# Fitting a nanobody to pyrroline-5-carboxylate reductase

A phenylalanine in a loop is the only aromatic residue of this site on pyrroline-5-carboxylate reductase from Bacilli, a surface built mostly from loops and helices. The binder is a 116-residue nanobody. All structures here are computed, and effects on binding are judged from those models rather than measured.

Target: MKKILFIGAGSMAEALIQGWIKQKVFSPQEIYVTNRSDKERLHFLQETYGIHCMFDQAIYRQADLIILAMKPKDAIAAMRELKPKITPQSAILSILAGIGIGTITELLGSRPVARVMPNTSATIGMSASGIAFNNEVSTAQRILFLQLLEAVGSVIEVDEDQLHAVTALSGSGPAYIYYLMEAFERVGTEVGLSKDTVRLLMTQTLAGTAEMLKQSEEEPDVLRKKVTSPGGTTEAGIQALEQYQFNEAIEACIKEAEARSRSLANG

Starting nanobody: QVQLVESGGGLVRTGGSLRLSCAASGSTLSDYLVKWYRQAPGLQREWIATILVDGSTWYASSVEGRFTGSRENEETVYLYLNNLEPEDTAVYYCEVRDVLERRDYWGQGTQVTVSS

Computed backbone of the complex, before any changes:
């Protein structure tokens, strides 16, 4: 695998490029990037990472791996334009939301396809990604794709249909967490701390508890109980969350996000 | 569990050559991306080569053109060190990551010493 072609140059494409170069998976000289019209963006990527942004059309036929990273709304038109430029042998890695493997093979022809749902933390090398493969992906290619996504965070292989759940959880998860942090900052200032103090305290608490979950073999309910003394402040807070239907809100949140993901993929 | 063993190090004169080997006890390396690192005394570990599952390779600029990685069989990955210089003196390690188990495997290292 010697030539990597990105179709699209957004922040997720940049996150992949940065992670692959940093983790020594690919040389910058093996990476080619194009987009529809934003020359300043391509120039920035070339200067920053040393990748190719102005290249001969022959590269399309030479690409061993093509990354579909355009905006989903542009995907159909871009794939129709791409089809006559590429060989049948190139493999596809798609980060397109809502565009299924079946659509990709319909438009680009039968070939190895991996479909990935990363999240925005990929930009700092901390993605939580789900990946699905079609039956043309070889064992060697599967291992390579898993390594490629691990370069920007954690990756879990799932069935393609399960990517809707991945989208609802880790895809949208950053937004749910930011929304939670907005509430902490608002209420924290009401109880007498500055906004900056609340942000520092709660950001560190979030990072620390995430690391505790990663290192512990204990279930989250056990970890929660260990910091909850009878009659204490934590118990009072948890009881308030339960009284205000926190668990039901989370259930509705995830189920609605998954349903929307399915709806958008169908039509 | 995978246990990696590097071998092939030794003492060589400037301009000489060595072949390093990376092998897994009781397993193969055919399904793993293999990286080579080296660590000179008092310095941080330096990446020097990556050998992809399909046999494709790429190298740090300090060794490009002189070092060649290869997969010649399913059990062993090689690193050919040519035109060695005193600055190449280091302990050489191979590293494999199992992305499914999320585990890094490192060998014990093999010493390469290049005399003037």
């Amino acid at each position: 695998m010697k030539k990597i072609l990105f179709i699209g140059a957004g922040s997720m494409a940049e996150a992949l490029i940065q992670g692959w170069i940093k983790q020594k998976v690919f040389s910058p000289q093996e990476i080619y990037v194009t987009n529809r019209s934003d020359k300043e963006r391509l120039h920035f990527l070339q200067e920053t990472y040393g990748i190719h942004c102005m290249f001969d059309q022959a590269i399309y036929r030479q690409a061993d791996l093509i990354i579909l990273a355009m905006k989903p709304k542009d995907a159909i038109a871009a794939m129709r334009e791409l089809k006559p430029k590429i060989t049948p042998q190139s493999a596809i890695l798609s980060i397109l939301a809502g565009i299924g493997i079946g659509t990709i093979t319909e438009l680009l022809g039968s070939r190895p396809v991996a479909r990935v749902m990363p999240n925005t933390s990929a930009t700092i090398g901390m993605s939580a990604s789900g990946i699905a493969f079609n039956n043309e992906v070889s064992t060697a290619q599967r291992i390579l794709f898993l390594q490629l996504l691990e370069a920007v965070g954690s990756v879990i292989e799932v069935d393609e249909d399960q990517l809707h759940a991945v989208t609802a959880l880790s895809g949208s998860g950053p937004a749910y967490i930011y929304y939670l942090m907005e509430a902490f900052e608002r209420v924290g200032t009401e109880v007498g701390l500055s906004k900056d103090t609340v942000r520092l305290l709660m950001t560190q608490t979030l990072a620390g508890t995430a690391e505790m979950l990663k290192q512990s073999e204990e279930e989250p309910d056990v970890l929660r109980k260990k910091v909850t003394s009878p009659g204490g402040t934590t118990e009072a807070g948890i009881q308030a969350l339960e009284q205000y239907q926190f668990n039901e809100a989370i259930e509705a949140c995830i189920k609605e996000a998954e349903a929307r993901s399915r709806s958008l993929a169908n039509g | 569990q995978v246990q990696l063993v590097e071998s092939g190090g030794g003492l060589v004169r400037t301009g000489g050559s060595l072949r390093l080997s990376c092998a897994a006890s009781g397993s193969t390396l055919s399904d793993y991306l293999v990286k080579w690192y080296r660590q000179a005394p008092g310095l941080q570990r330096e990446w020097i080569a990556t050998i992809l599952v399909d046999g494709s390779t790429w190298y740090a600029s300090s060794v490009e053109g002189r070092f060649t990685g290869s997969r010649e069989n399913e059990e062993t990955v090689y690193l050919y060190l040519n035109n060695l210089e005193p600055e190449d003196t280091a302990v050489y390690y191979c590293e494999v990551r199992d992305v499914l188990e999320r585990r890094d495997y490192w060998g014990q290292g093999t010493q390469v010493t290049v005399s003037s």

Numbering is sequential along each chain and follows no antibody scheme. Each step mutates the working design, the best one so far.

## CDR2 and CDR3 contacts

Does T50I+R102P make the nanobody a weaker binder?

Prediction: Yes, weaker. Binder T50 in CDR2 hydrogen-bonds to the backbone of target K24, and binder R102 in CDR3 to that of target V155. Neither new side chain can donate such a bond, a plausible cost, although the variant cannot be placed reliably and the mutations are not separated.

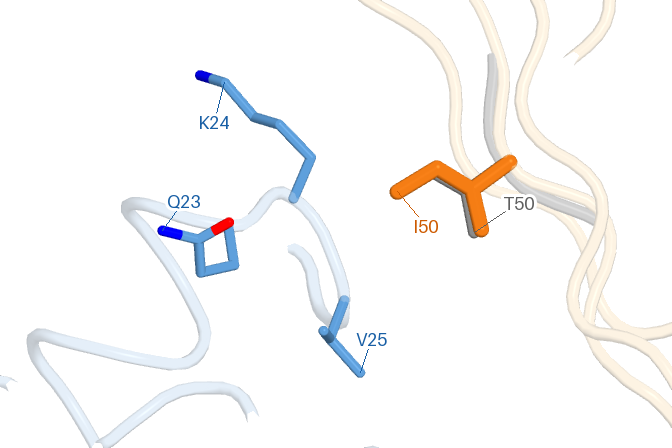
T50I overlaid on the earlier pose, with the old side chain gray, the new one orange and target Q23, K24 and V25 blue. These views use one predicted model apiece and draw its polar contacts as dashes; the text goes by what most predictions agree on, which may be fewer bonds.

Is R97H favourable or unfavourable for binding?

Prediction: Unfavourable. R97 in CDR3 forms a salt bridge with target E150. The variant's pose is uncertain, but histidine is shorter and mostly uncharged, so it probably cannot maintain that pairing.

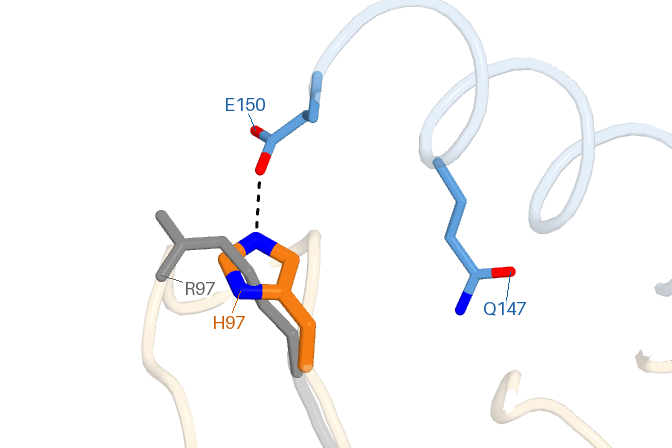
R97H beside target Q147 and E150.

How would V99Y change the interaction?

Prediction: It would weaken it. V99 in CDR3 rests against target helix residues L146, Q147 and E150. Tyrosine yields no dependable pose, perhaps because its ring is too large for that space.

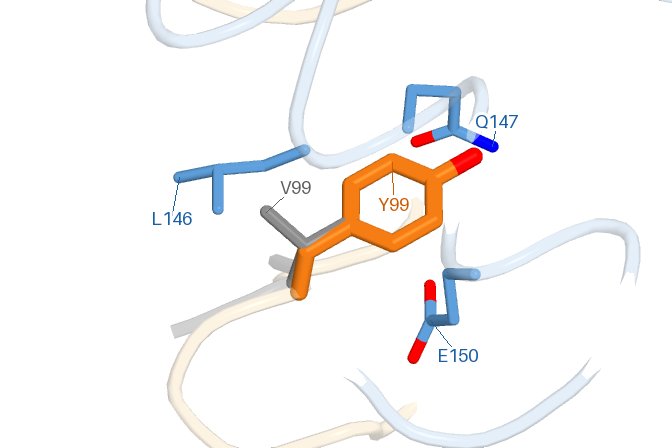
V99Y overlaid on the earlier pose, with target L146, Q147 and E150.

Is the binder weaker with S56L+V99L?

Prediction: Yes, it is. Leucine removes the CDR2 hydroxyl available to bond with the backbone of target M1, while the larger side chain at binder position 99 may crowd the helix. The model settles on no clear arrangement, and either mutation could be responsible.

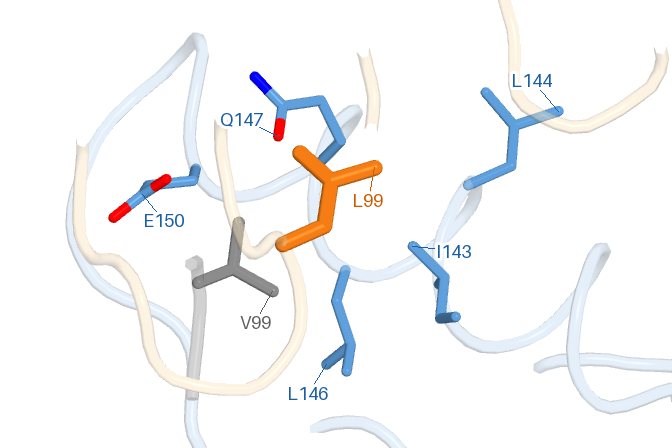
V99L overlaid on the earlier pose, near target L146, Q147 and E150.

Does D31N+R102W favour binding or work against it?

Prediction: It works against it. D31 in CDR1 lies against target I143, and asparagine keeps its size while removing its charge. Tryptophan puts a rigid ring where binder R102 reaches the backbone of target V155. Without a trustworthy pose, the cause stays open.

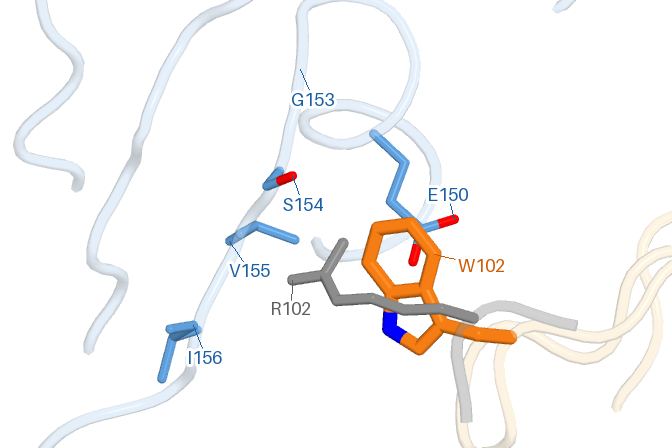
R102W near target E150, S154 and V155.

What would R102K do to the interaction?

Prediction: It would strengthen it. Lysine keeps the positive charge but gives up the backbone hydrogen bond, only grazing target E150 and V155. Binder W58 also loses its bond to the backbone of target K24. These contacts do not explain the gain. R102K joins the working design.

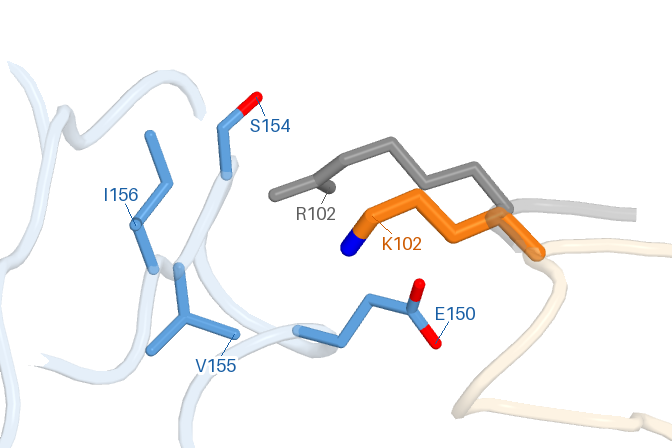
R102K with target E150, S154, V155 and I156.

## CDR1, CDR2 and the loop around target F26

Does S56W weaken binding?

Prediction: Yes, it does. Binder S56 hydrogen-bonds to the backbone of target M1, whereas tryptophan lies against target K2, I4 and F26. The added packing apparently does not make up for replacing the small polar residue.

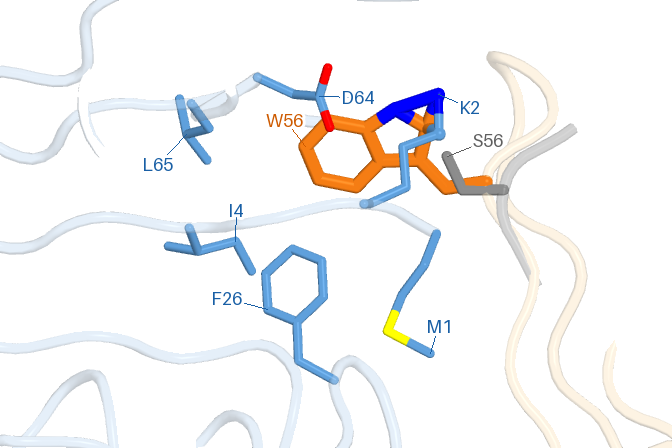
S56W among target M1, K2, I4 and F26.

Is L52F+S56V favourable or unfavourable?

Prediction: Strongly unfavourable. L52 in CDR2 nestles against target F26 and L144, where phenylalanine may be too bulky. Valine also lacks the hydroxyl that binder S56 offers to target M1. Both explanations are tentative, since no convincing complex emerges.

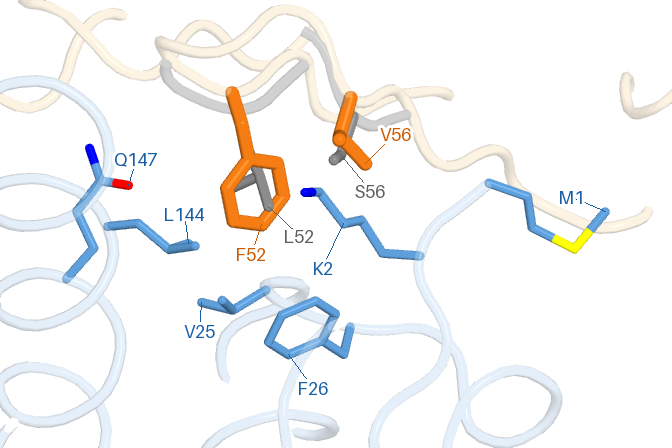
L52F+S56V near target M1, F26 and L144.

How would Y32I+L33W affect the interaction?

Prediction: It would weaken it greatly. In CDR1, Y32 only brushes target Q147, while L33 sits against it. Tryptophan might overfill that spot, but the variant's placement is unreliable and Y32I could contribute.

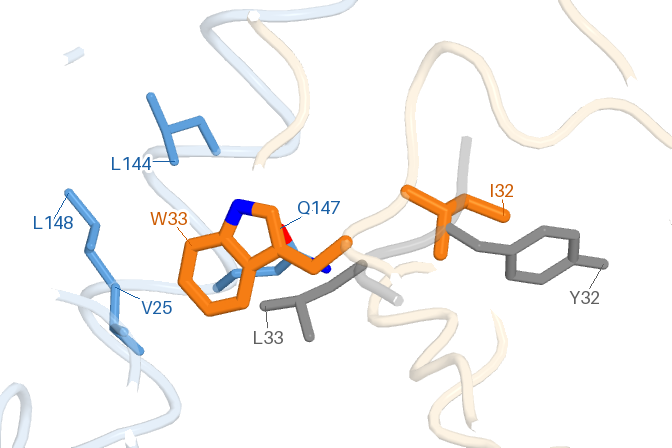
Y32I+L33W with target V25, L144, Q147 and L148.

Does T50W+V53Q give a weaker binder?

Prediction: Yes, a far weaker one. Binder T50 loses the hydroxyl suited to the backbone of target K24, and a longer, polar glutamine replaces the valine against target A140. No firm pose results. Both replacements tried at position 50 accompany losses, which suggests that threonine matters, though neither is tested alone.

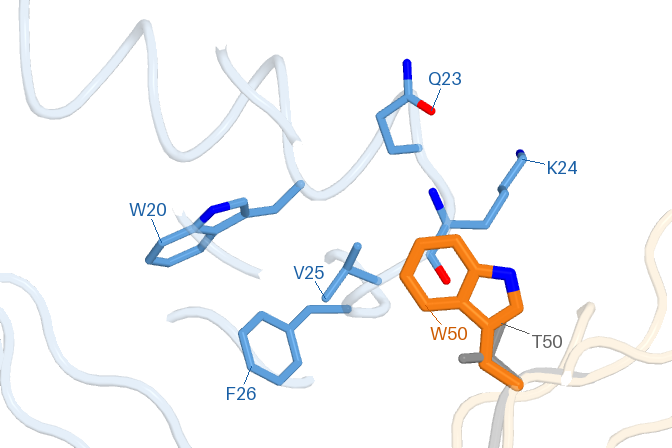
T50W overlaid on the earlier pose, near target Q23, K24, V25 and F26.

Is W58Y favourable for binding, or unfavourable?

Prediction: Unfavourable. W58 in CDR2 spreads across target V25, F26 and S27. Tyrosine's contacts are uncertain, but its smaller ring probably covers this loop less well.

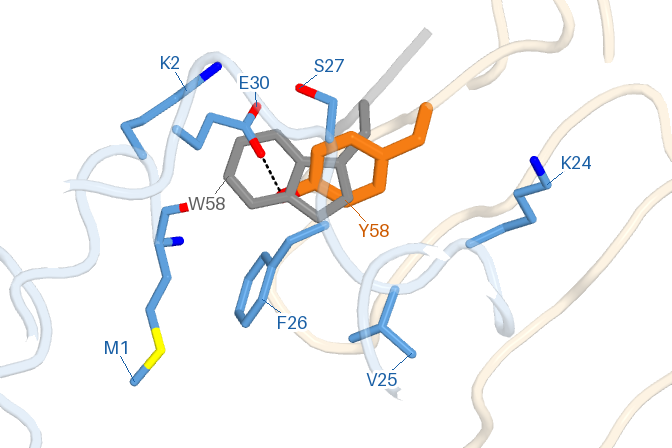
W58Y beside target K24, V25, F26 and S27.

## The helix around target I143

How would Y32S+V53I change the interaction?

Prediction: It likely wouldn't change it. Serine at binder position 32 skims target Q147, as tyrosine does, and the contact at position 53 moves from target A140 to I143. Trimming a peripheral ring and exchanging similar hydrophobic residues seems tolerated, but neither mutation is kept.

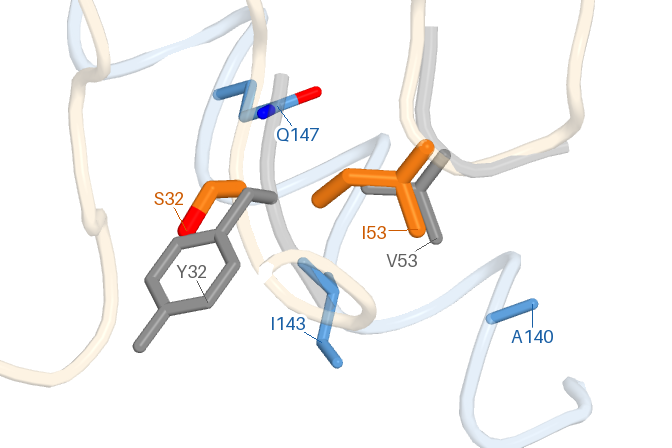
Y32S+V53I with target A140, I143 and Q147.

Would D54E+V99L leave the binder weaker?

Prediction: Yes, much weaker. D54 in CDR2 has only glancing contact with target M1 and L144, while binder V99 fits against the helix. Both side chains grow, and the pose becomes doubtful. This second loss involving V99L hints at crowding without isolating it.

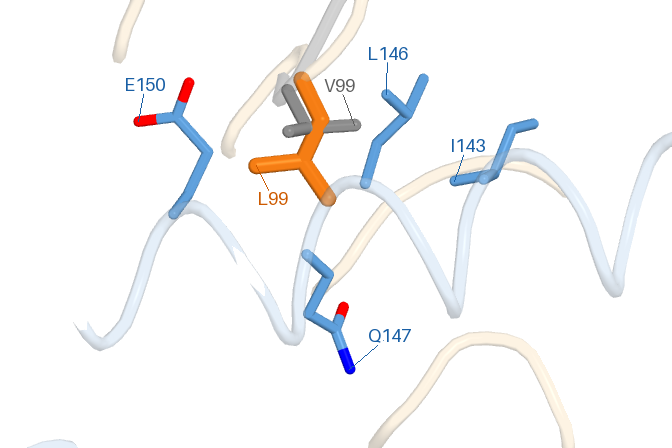
V99L near target I143, L146, Q147 and E150.

Is D31Y+E101R favourable or unfavourable?

Prediction: Strongly favourable. Binder D31 leans on target I143 alone, whereas tyrosine covers T139, A140 and I143. Binder Y32 and L100 also come to rest on I143, although binder S56 loses its bond to target M1.

An aromatic ring plausibly suits this largely nonpolar patch better than a carboxylate does. Position 101 in CDR3 has no lasting target contact before or after, but reversing its charge could alter loop shape or electrostatics, so the credit belongs to the pair. Both enter the working design.

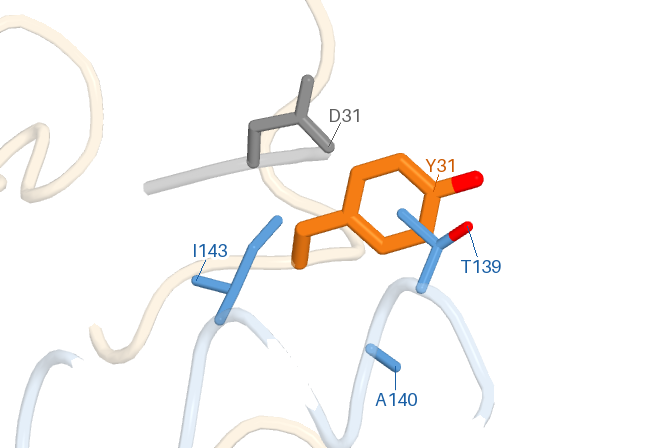
D31Y with target T139, A140 and I143.

What would Y32N+L52S do to the interaction?

Prediction: It would strengthen it. Binder position 32 trades packing against target I143 for a hydrogen bond to target Q147, a natural partner for an amide. Position 52 leaves target F26 and scarcely reaches V25, and binder W58 loses its packing against V25. The new bond may outweigh those losses, or serine may relieve crowding. Both mutations are kept.

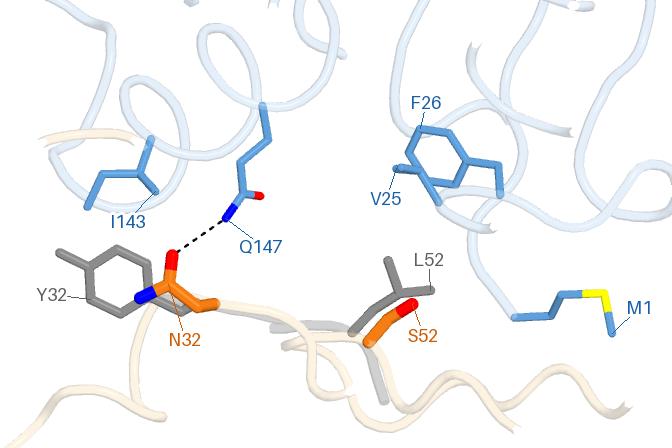
Y32N+L52S near target V25, F26, I143 and Q147.

## The whole interface

The best design carries D31Y+Y32N+L52S+E101R+R102K. It is predicted to bind far better than the starting nanobody, and its interface is modelled with confidence.

Final nanobody: QVQLVESGGGLVRTGGSLRLSCAASGSTLSYNLVKWYRQAPGLQREWIATISVDGSTWYASSVEGRFTGSRENEETVYLYLNNLEPEDTAVYYCEVRDVLRKRDYWGQGTQVTVSS

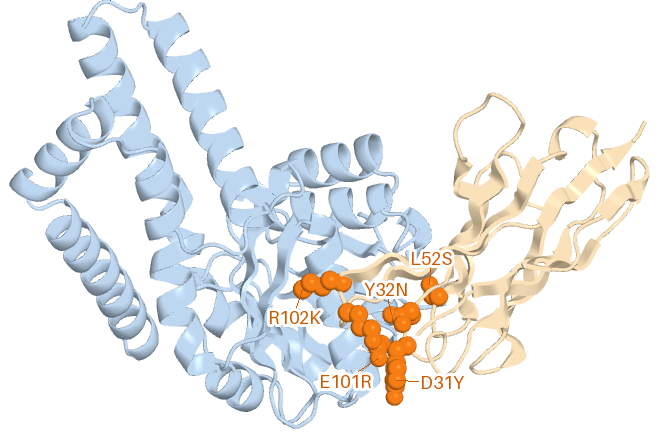
The final complex, with the target pale blue, the binder pale orange and side chains that differ from the start as orange spheres.

Along the target helix, the predictions favour nonpolar cover with polar partners alongside. Binder Y31 lays a ring over target T139, A140 and I143, and binder L100 adds to the cover of I143. Binder N32 and the backbone of Y31 hydrogen-bond to target Q147. The compact binder V99 fits against target L146, Q147 and E150, while the long, positive binder R97 pairs with E150.

At the target loop, they favour the broad ring of binder W58 over F26 and its neighbours. Binder K35 and T50 bond to the backbones of target Q23 and K24, supported by binder L33 against V25 and framework W47 against K24. Elsewhere, lysine is preferred to arginine at binder position 102, for no evident reason.

The clearest mutations to avoid are R97H, V99Y, S56W and W58Y, each predicted to weaken binding on its own. Extra bulk at binder positions 33, 50 and 52, or leucine at 99, also looks unfavourable, although that evidence, like the support for Y31 and N32, comes only from paired mutations.